The target is a phage integrase central domain-containing protein from Bartonella, possibly a single domain of it: MRNLRYLKDIALDAFESRKAELKGDGKAGDWFSPLRLYILPKLGCLPVSEITQTDIRNTLAPIWHAKAATAYRALNRLNLCLKHAAALGLDVDLQATEKAQALLGKQRHKT

The starting design is a minibinder of 64 residues: MSIEELLKLIEDELINTRGIPEKKVKKFIKKLRKDMKEFEGDESVLENLISFIKDGRTDFLFVD

Predicted complex (target, then binder):
Amino acid sequence: MRNLRYLKDIALDAFESRKAELKGDGKAGDWFSPLRLYILPKLGCLPVSEITQTDIRNTLAPIWHAKAATAYRALNRLNLCLKHAAALGLDVDLQATEKAQALLGKQRHKT
Amino acid sequence: MSIEELLKLIEDELINTRGIPEKKVKKFIKKLRKDMKEFEGDESVLENLISFIKDGRTDFLFVD
Repeated sequence: MRNLRYLKDIALDAFESRKAELKGDGKAGDWFSPLRLYILPKLGCLPVSEITQTDIRNTLAPIWHAKAATAYRALNRLNLCLKHAAALGLDVDLQATEKAQALLGKQRHKT
Repeated sequence: MSIEELLKLIEDELINTRGIPEKKVKKFIKKLRKDMKEFEGDESVLENLISFIKDGRTDFLFVD
């Protein structure tokens, strides 16, 4: 049985739970990618209960403005993982991504 | 290092050091190339992945 305490394990469980729906919509191939590329290398080994807005801010700050659309997609996917963890009954800060976004500042739309 | 050189290093580490079957690794590299295009990947993304793989952390690479 997988230990559903760490973000990497939560992300895998969340993806597996959504996989059938995503295949039906043709979206399964891209769902996990932002997590694998930008989130899990830095945060994947943290218990979800220990993830803070500072952890998220520091992870995304390097790409927040330079890769605005990608950073936002990664933040949203992380938020889905935290919601999944909460649904499993784990103690998580469901506002951590929102707090991190406030610390990072507003992204501008490209013209 | 170029993106192609970094991809080769990742491939070699997974096959030769981590013992993952070559067919599975080549499929992952193909997926990684697509991800790099879709999600604005660059050398730093691949450098982070290489460091992570060398720590023996491969369990979330082969999700798709």

The target site is largely helical. It offers nonpolar surface at L12, F15 and F32 and at P34, L37, Y38, L40, P41 and C45, along with the basic K8, R36, K67 and R73 and the acidic D9 and D30. The binder meets it with helices 2 and 3, the loop between them and a C-terminal loop. All structures and outcomes described here are computed predictions, and none comes from an experiment. Each mutant is made from and compared with the working design, the best so far, which is initially the starting design.

The first mutant carries F52→Y in binder helix 3, where the phenylalanine rests against target P41. The predicted effect is neutral, and F52 stays. The tyrosine only grazes target K8, L40, P41 and C45, which suggests that its hydroxyl finds no useful partner.

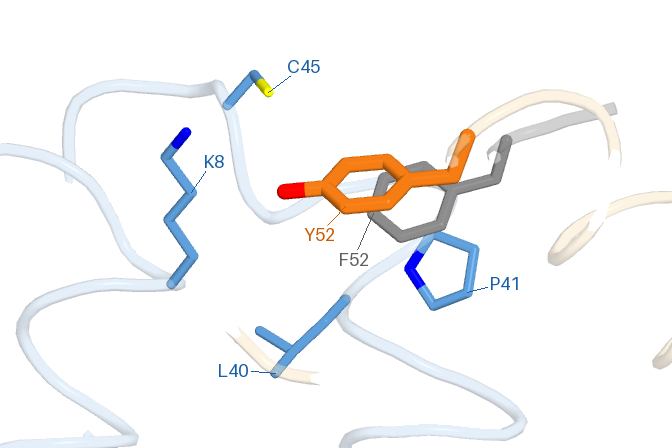
Binder F52→Y near target K8, L40, P41 and C45, with the old side chain gray, the new one orange and target residues blue. In every panel, a dashed line is a polar contact in that particular model; the text follows the consensus of the predictions, so the two can differ.

D59→K reverses a charge in the binder's C-terminal loop, where the aspartate forms a salt bridge with target K8 but also lies near the acidic target D9. Predicted binding is essentially unchanged, so D59 remains. The lysine makes no lasting contact with the target. The lost attraction and the relieved repulsion may roughly cancel.

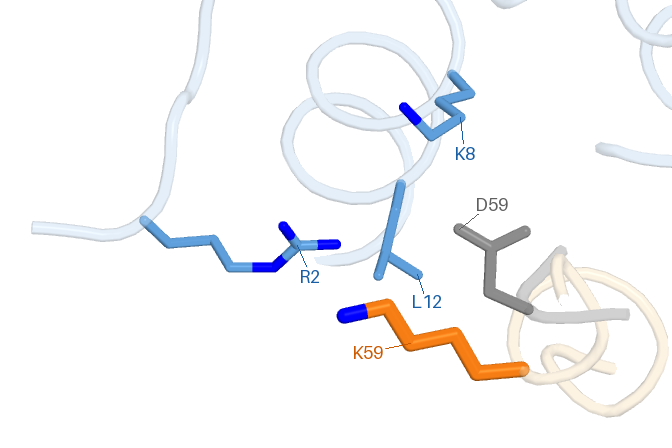
Binder D59→K with target R2, K8 and L12.

D35→T, E40→I and F60→L are made together. Binder D35, in helix 2, hydrogen-bonds to target S33 and pairs with target R36. In the loop after that helix, E40 hydrogen-bonds to target Y38, K67 and T70, while F60 in the C-terminal loop lies against target F32, R36, L40 and P41. This mutant is expected to be a much weaker binder and is dropped. It has no reliable placement on the target, so the loss cannot be traced to one substitution.

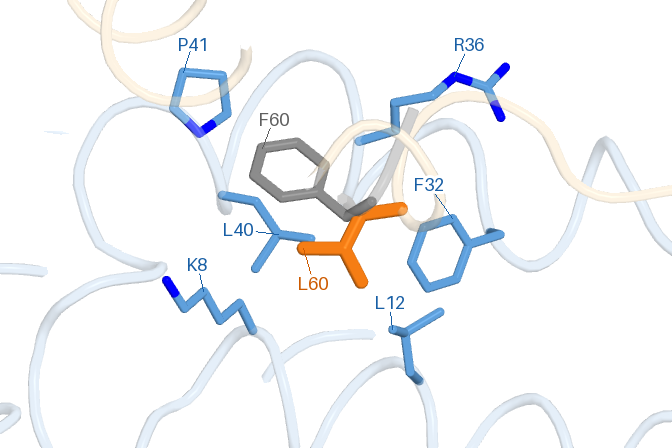
Binder F60→L with target F32, R36, L40 and P41.

The next mutant alters the same polar and nonpolar contacts through D35→Q, E40→V and F60→W. The predicted effect is strongly negative, and the bound arrangement is again uncertain. Both triple mutants remove acidic side chains from beside basic target residues, a possible shared cause that cannot be separated from the change at position 60.

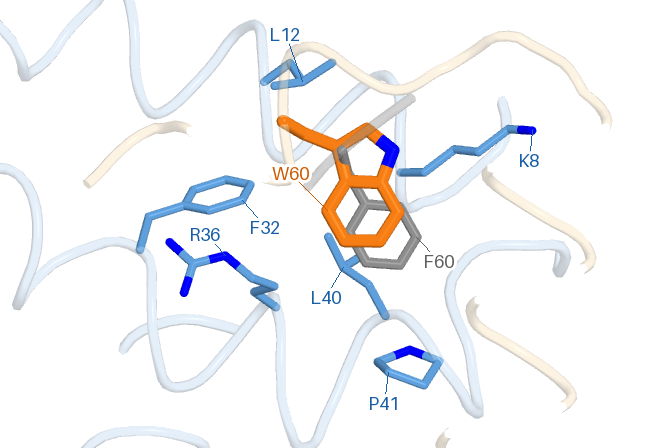
Binder F60→W with target F32, R36, L40 and P41.

L32→E, R57→A and F60→Y change, respectively, a helix 2 leucine that brushes target L37, a loop arginine resting on target C45, and the ring beside target F32 and L40. A far weaker binder is expected, and no dependable complex emerges. A charge at binder position 32 could disturb the binder's own packing, although that substitution is not tested alone.

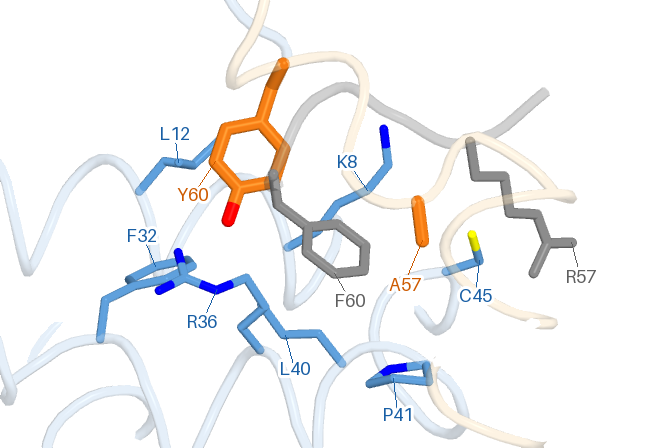
Binder F60→Y and R57→A, overlaid on the earlier design's pose, with target F32, L40, P41 and C45.

F28→M replaces a helix 2 residue at the fringe of target R36. The predicted effect is negligible, and F28 is retained. The methionine has no persistent target contact. Elsewhere, binder F52 reaches target C45 while binder D59 loses its salt bridge, and such small shifts appear to balance.

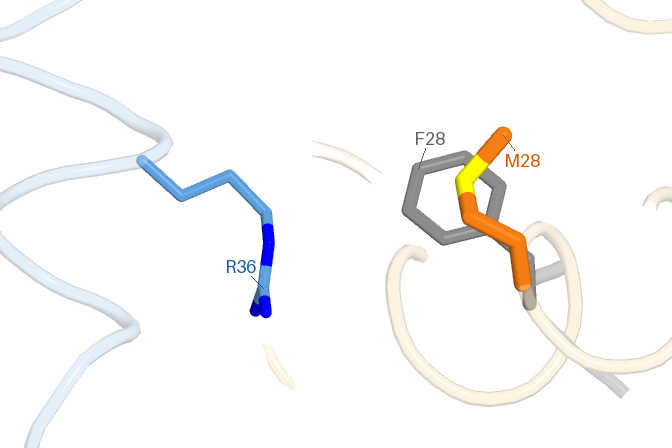
Binder F28→M beside target R36.

F39→E falls at the end of helix 2, where the ring lies against target D30, S33, P34, T70 and R73 and a backbone hydrogen bond links the residue to target Y38. Here the predicted effect is large and negative. The glutamate keeps that bond, touches target S33, P34 and L37, and pairs with target R73, but binder E38 loses its own salt bridge to that arginine. A carboxylate probably replaces the broad ring poorly, especially near the acidic target D30.

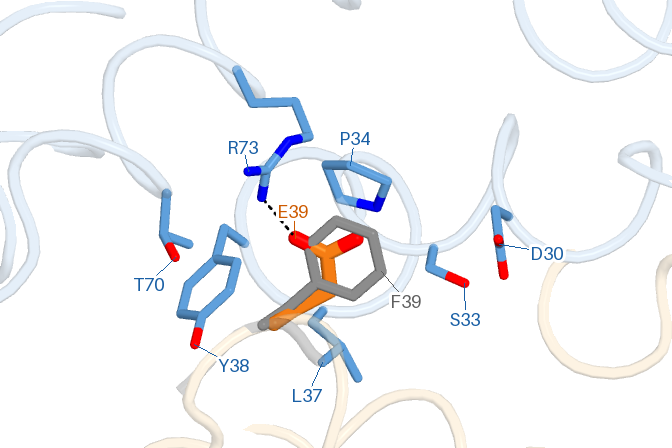
Binder F39→E with target D30, S33, P34, L37 and R73.

E40→Y and G41→L enlarge neighboring residues in the binder's interhelix loop. The glutamate hydrogen-bonds to target Y38, K67 and T70, and the glycine just reaches target Y38. The mutant is expected to bind much more weakly. Its position on the target is unresolved, but the turn may need the glutamate's polar contacts, the glycine's backbone freedom, or both.

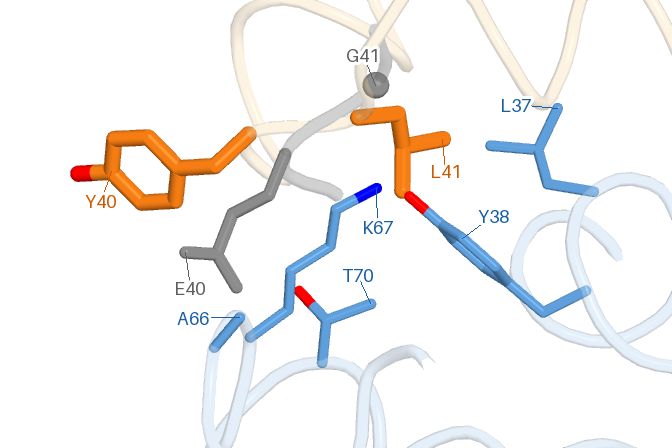
Binder E40→Y and G41→L, overlaid on the earlier design's pose, with target Y38, K67 and T70.

F39→Q puts a neutral amide in place of the ring that covers target P34 and its neighbors. The predicted effect is negative, though less so than with glutamate. The glutamine contacts target S33, P34 and L37 and hydrogen-bonds to target R73, which again loses its salt bridge with binder E38. Both polar replacements give up packing against target D30 and T70, suggesting that a new polar bond cannot repay the loss of the aromatic surface.

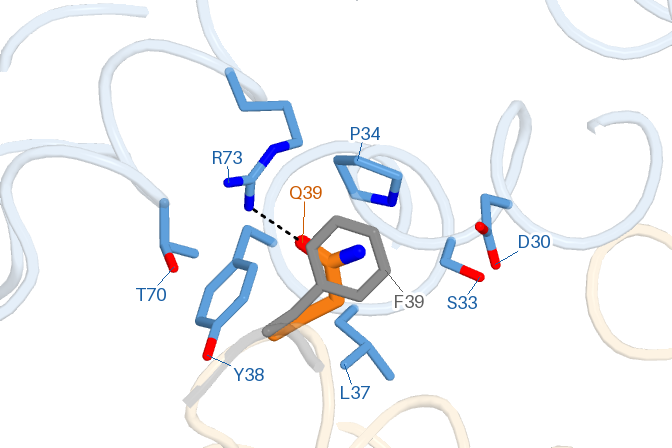
Binder F39→Q with target D30, S33, P34, T70 and R73.

F28→W, L32→S and F60→D alter two helix 2 residues in light contact with target R36 and L37, respectively, and the ring against target F32 and L40. The result is expected to be a much weaker binder, with no well-defined binding mode. An aspartate would be costly to bury on that nonpolar patch, but the helix substitutions may also contribute.

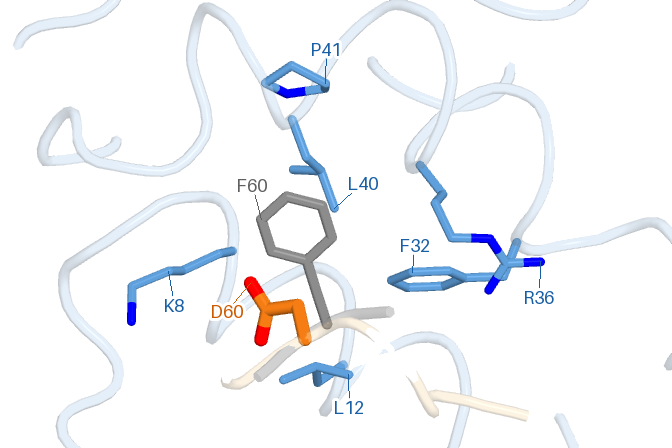
Binder F60→D, overlaid on the earlier design's pose, with target F32, R36, L40 and P41.

D42→L is paired with F60→W, changing a loop aspartate that forms a salt bridge with target K67 and the ring on target F32, R36, L40 and P41. Their predicted effect is strongly negative. The leucine still touches target K67, without the charge pairing. The tryptophan keeps the ring's partners and adds target K8, while binder D64 loses its salt bridge to target R36. Lost ion pairs, excess bulk or both could be responsible.

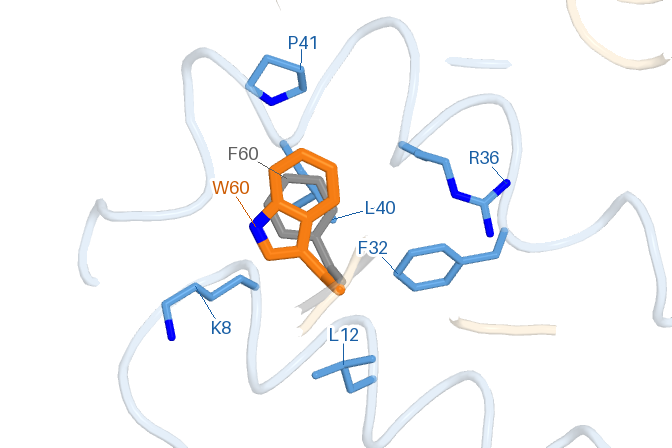
Binder F60→W with target K8, F32, R36, L40 and P41.

Another mutant combines G41→L, V45→W and F60→Q. The glycine skims target Y38, the helix 3 valine sits on target L37 and Y38, and the phenylalanine covers the patch around target F32. A weaker binder is expected, so the starting design is still the working design. Binder L41 and W45 both lie against target L37 and Y38, with W45 hydrogen-bonding to the backbone of the former. However, binder Q60 makes only glancing contacts and binder D35 releases target S33, losses that seem to outweigh the added packing.

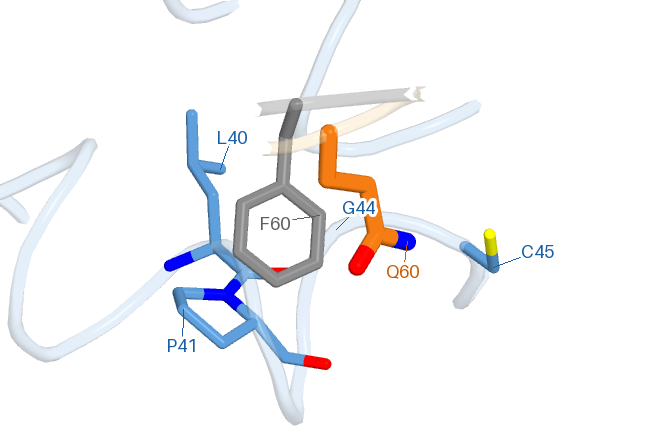
Binder F60→Q, with the old binder overlaid on the new pose, near target L40, P41, G44 and C45.

L32→Y and L49→K replace leucines in helices 2 and 3. Both lightly touch target L37, and the latter also borders target R36 and P41. The predicted effect is heavily negative, and the mutant cannot be placed with confidence. Since these leucines contribute little direct contact, they may instead help hold the binder's helices together.

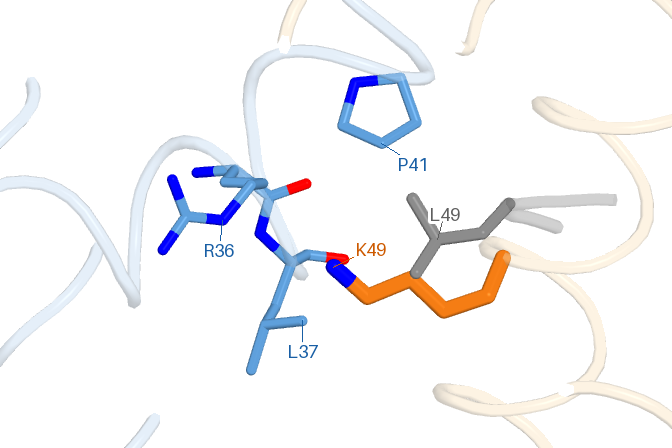
Binder L49→K, overlaid on the earlier design's pose, with target R36, L37 and P41.

F60→I alone exchanges the ring on target F32, R36, L40 and P41 for a branched aliphatic side chain. This mutant is expected to be a stronger binder and becomes the working design. The isoleucine lies against target F32 and L40, and a backbone hydrogen bond with target R36 shifts from binder L61 to I60. Binder F28 and F52 also settle against target R36 and C45, respectively. A compact nonpolar residue may let the loop seat better. The similar leucine appeared only alongside D35→T and E40→I, so its own effect is unknown.

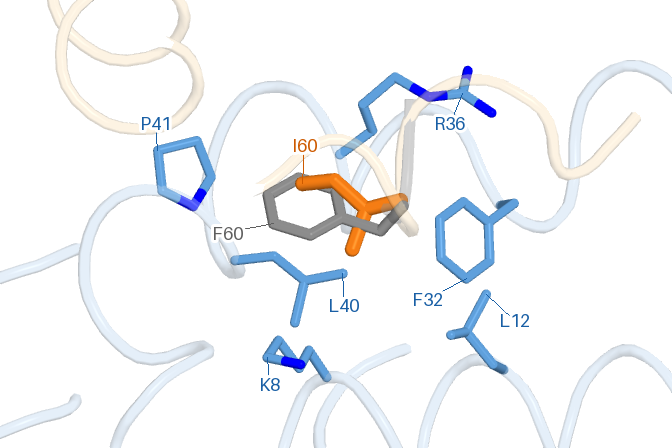
Binder F60→I with target F32, R36, L40 and P41.

E38→K and I50→L are made on this background. Binder E38, in helix 2, pairs with target R73 but sits close to the like-charged target D30, whereas I50 in helix 3 has no regular target contact. The predicted effect is positive, and both substitutions are carried forward. The lysine lies along target D30 and forms a salt bridge with it, while the leucine stays out of the interface. Turning repulsion into attraction is a plausible explanation, although neither substitution is tested separately.

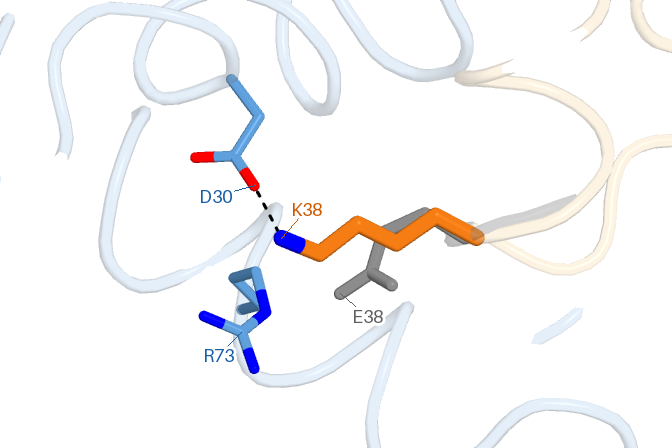
Binder E38→K with target D30 and R73.

S44→E, F52→Y and R57→Y follow. In binder helix 3, S44 has no consistent partner and F52 now contacts target L40, P41 and C45, while the loop residue R57 leans on target C45. A stronger binder is expected, and all three enter the working design. Binder E44 just reaches target K42, Y52 rests on target P41, and Y57 covers target C45. A weak charge attraction or better packing over the cysteine could help, but the contacts do not single out a cause.

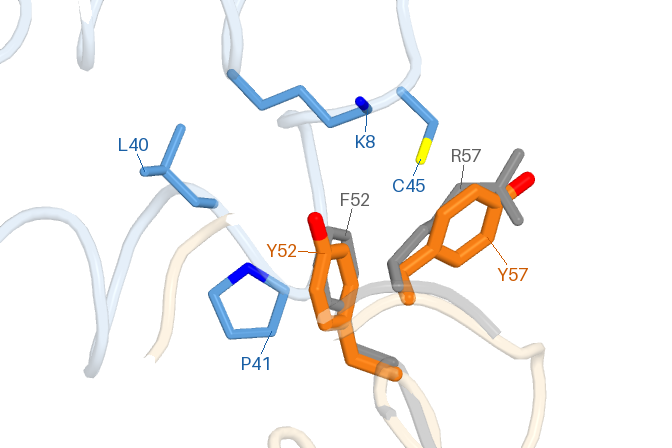
Binder F52→Y and R57→Y with target K8, L40, P41 and C45.

Y52→F reverts the tyrosine on target P41. The predicted effect is neutral, and the working design keeps Y52. The phenylalanine regains target L40 and C45, while binder K31 loses its hydrogen bond to target S33 and binder D59 parts from target K8. The two rings again appear interchangeable, so the preceding gain probably comes from S44→E, R57→Y or both.

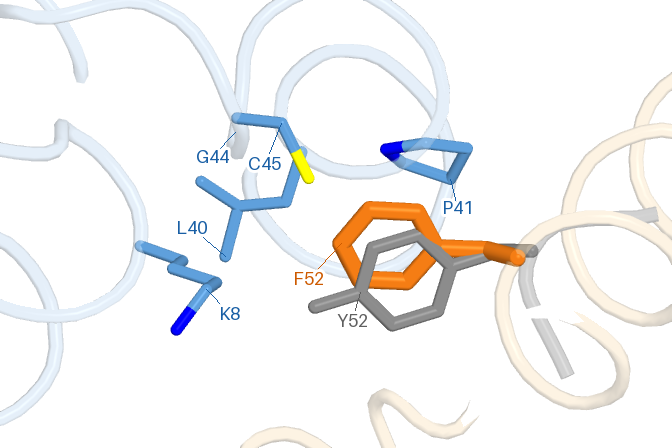
Binder Y52→F with target K8, L40, P41 and C45.

D59→W replaces the loop aspartate that pairs with target K8 near target D9. The mutant is expected to be a weaker binder and is not kept. The tryptophan finds no stable target contact, binder I60 loses its packing against target R36, and binder D35 comes close to the acidic target D30. Because lysine at this position removed the same salt bridge at no predicted cost, a bulky ring unsettling the fit is the likelier cause.

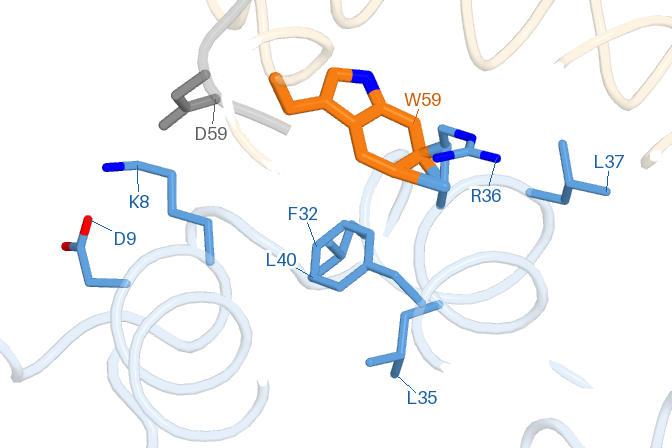
Binder D59→W with target K8, D9, F32 and R36.

N48→Y and V63→F enlarge a helix 3 asparagine bordering target P41 and K42 and a C-terminal loop valine nestled among target L12, F15 and F32. The predicted effect is strongly negative, and no trustworthy complex is obtained. The space around the valine may be too small for a ring, though the tyrosine could equally be at fault.

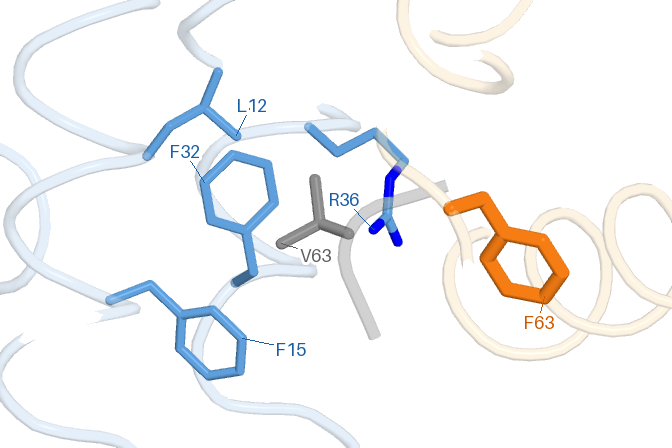
Binder V63→F, overlaid on the earlier design's pose, with target L12, F15, F32 and R36.

The best design overall carries E38→K, S44→E, I50→L, F52→Y, R57→Y and F60→I. Its interface is modelled with confidence, and it is expected to be a much stronger binder than the starting design.

Its sequence is: MSIEELLKLIEDELINTRGIPEKKVKKFIKKLRKDMKKFEGDEEVLENLLSYIKDGYTDILFVD

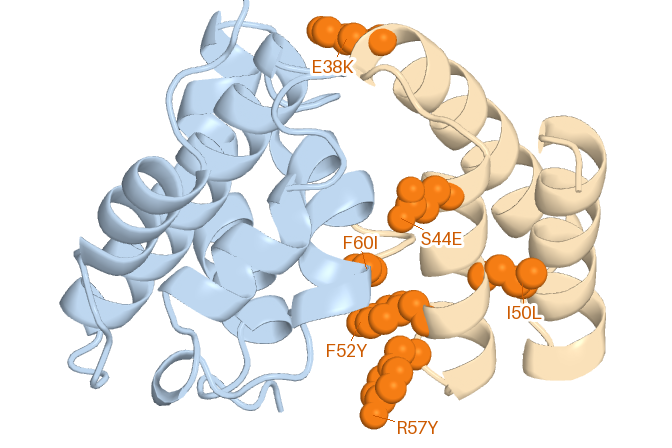
The whole final complex, with the target pale blue, the binder pale orange and side chains that differ from the start as orange spheres.

The predictions favor a binder with well-fitted nonpolar anchors: phenylalanine at position 39 over target P34 and its neighbors, and a compact isoleucine at 60 against target F32 and L40. The best design also retains valine at 45, on target L37 and Y38, and at 63, among target L12, F15 and F32. Either phenylalanine or tyrosine serves at binder position 52, over target P41.

Around these anchors, the favored designs complement the target's charges. Binder D35 and D64 pair with target R36, binder E40 and D42 engage target K67, and binder K38 pairs with target D30, while binder K31 and D35 hydrogen-bond to target S33. Lysine at 38, glutamate at 44 and tyrosine at 57 all accompany predicted gains, though only as parts of combined changes.

The predictions argue most directly against glutamate or glutamine at binder position 39 and tryptophan at 59. With less certainty about the individual cause, they also disfavor mutants that remove the acids at 35, 40 or 42, replace the leucines at 32 or 49 with more polar residues, put a larger or polar side chain at 60, or add bulk at 41, 45, 48 or 63.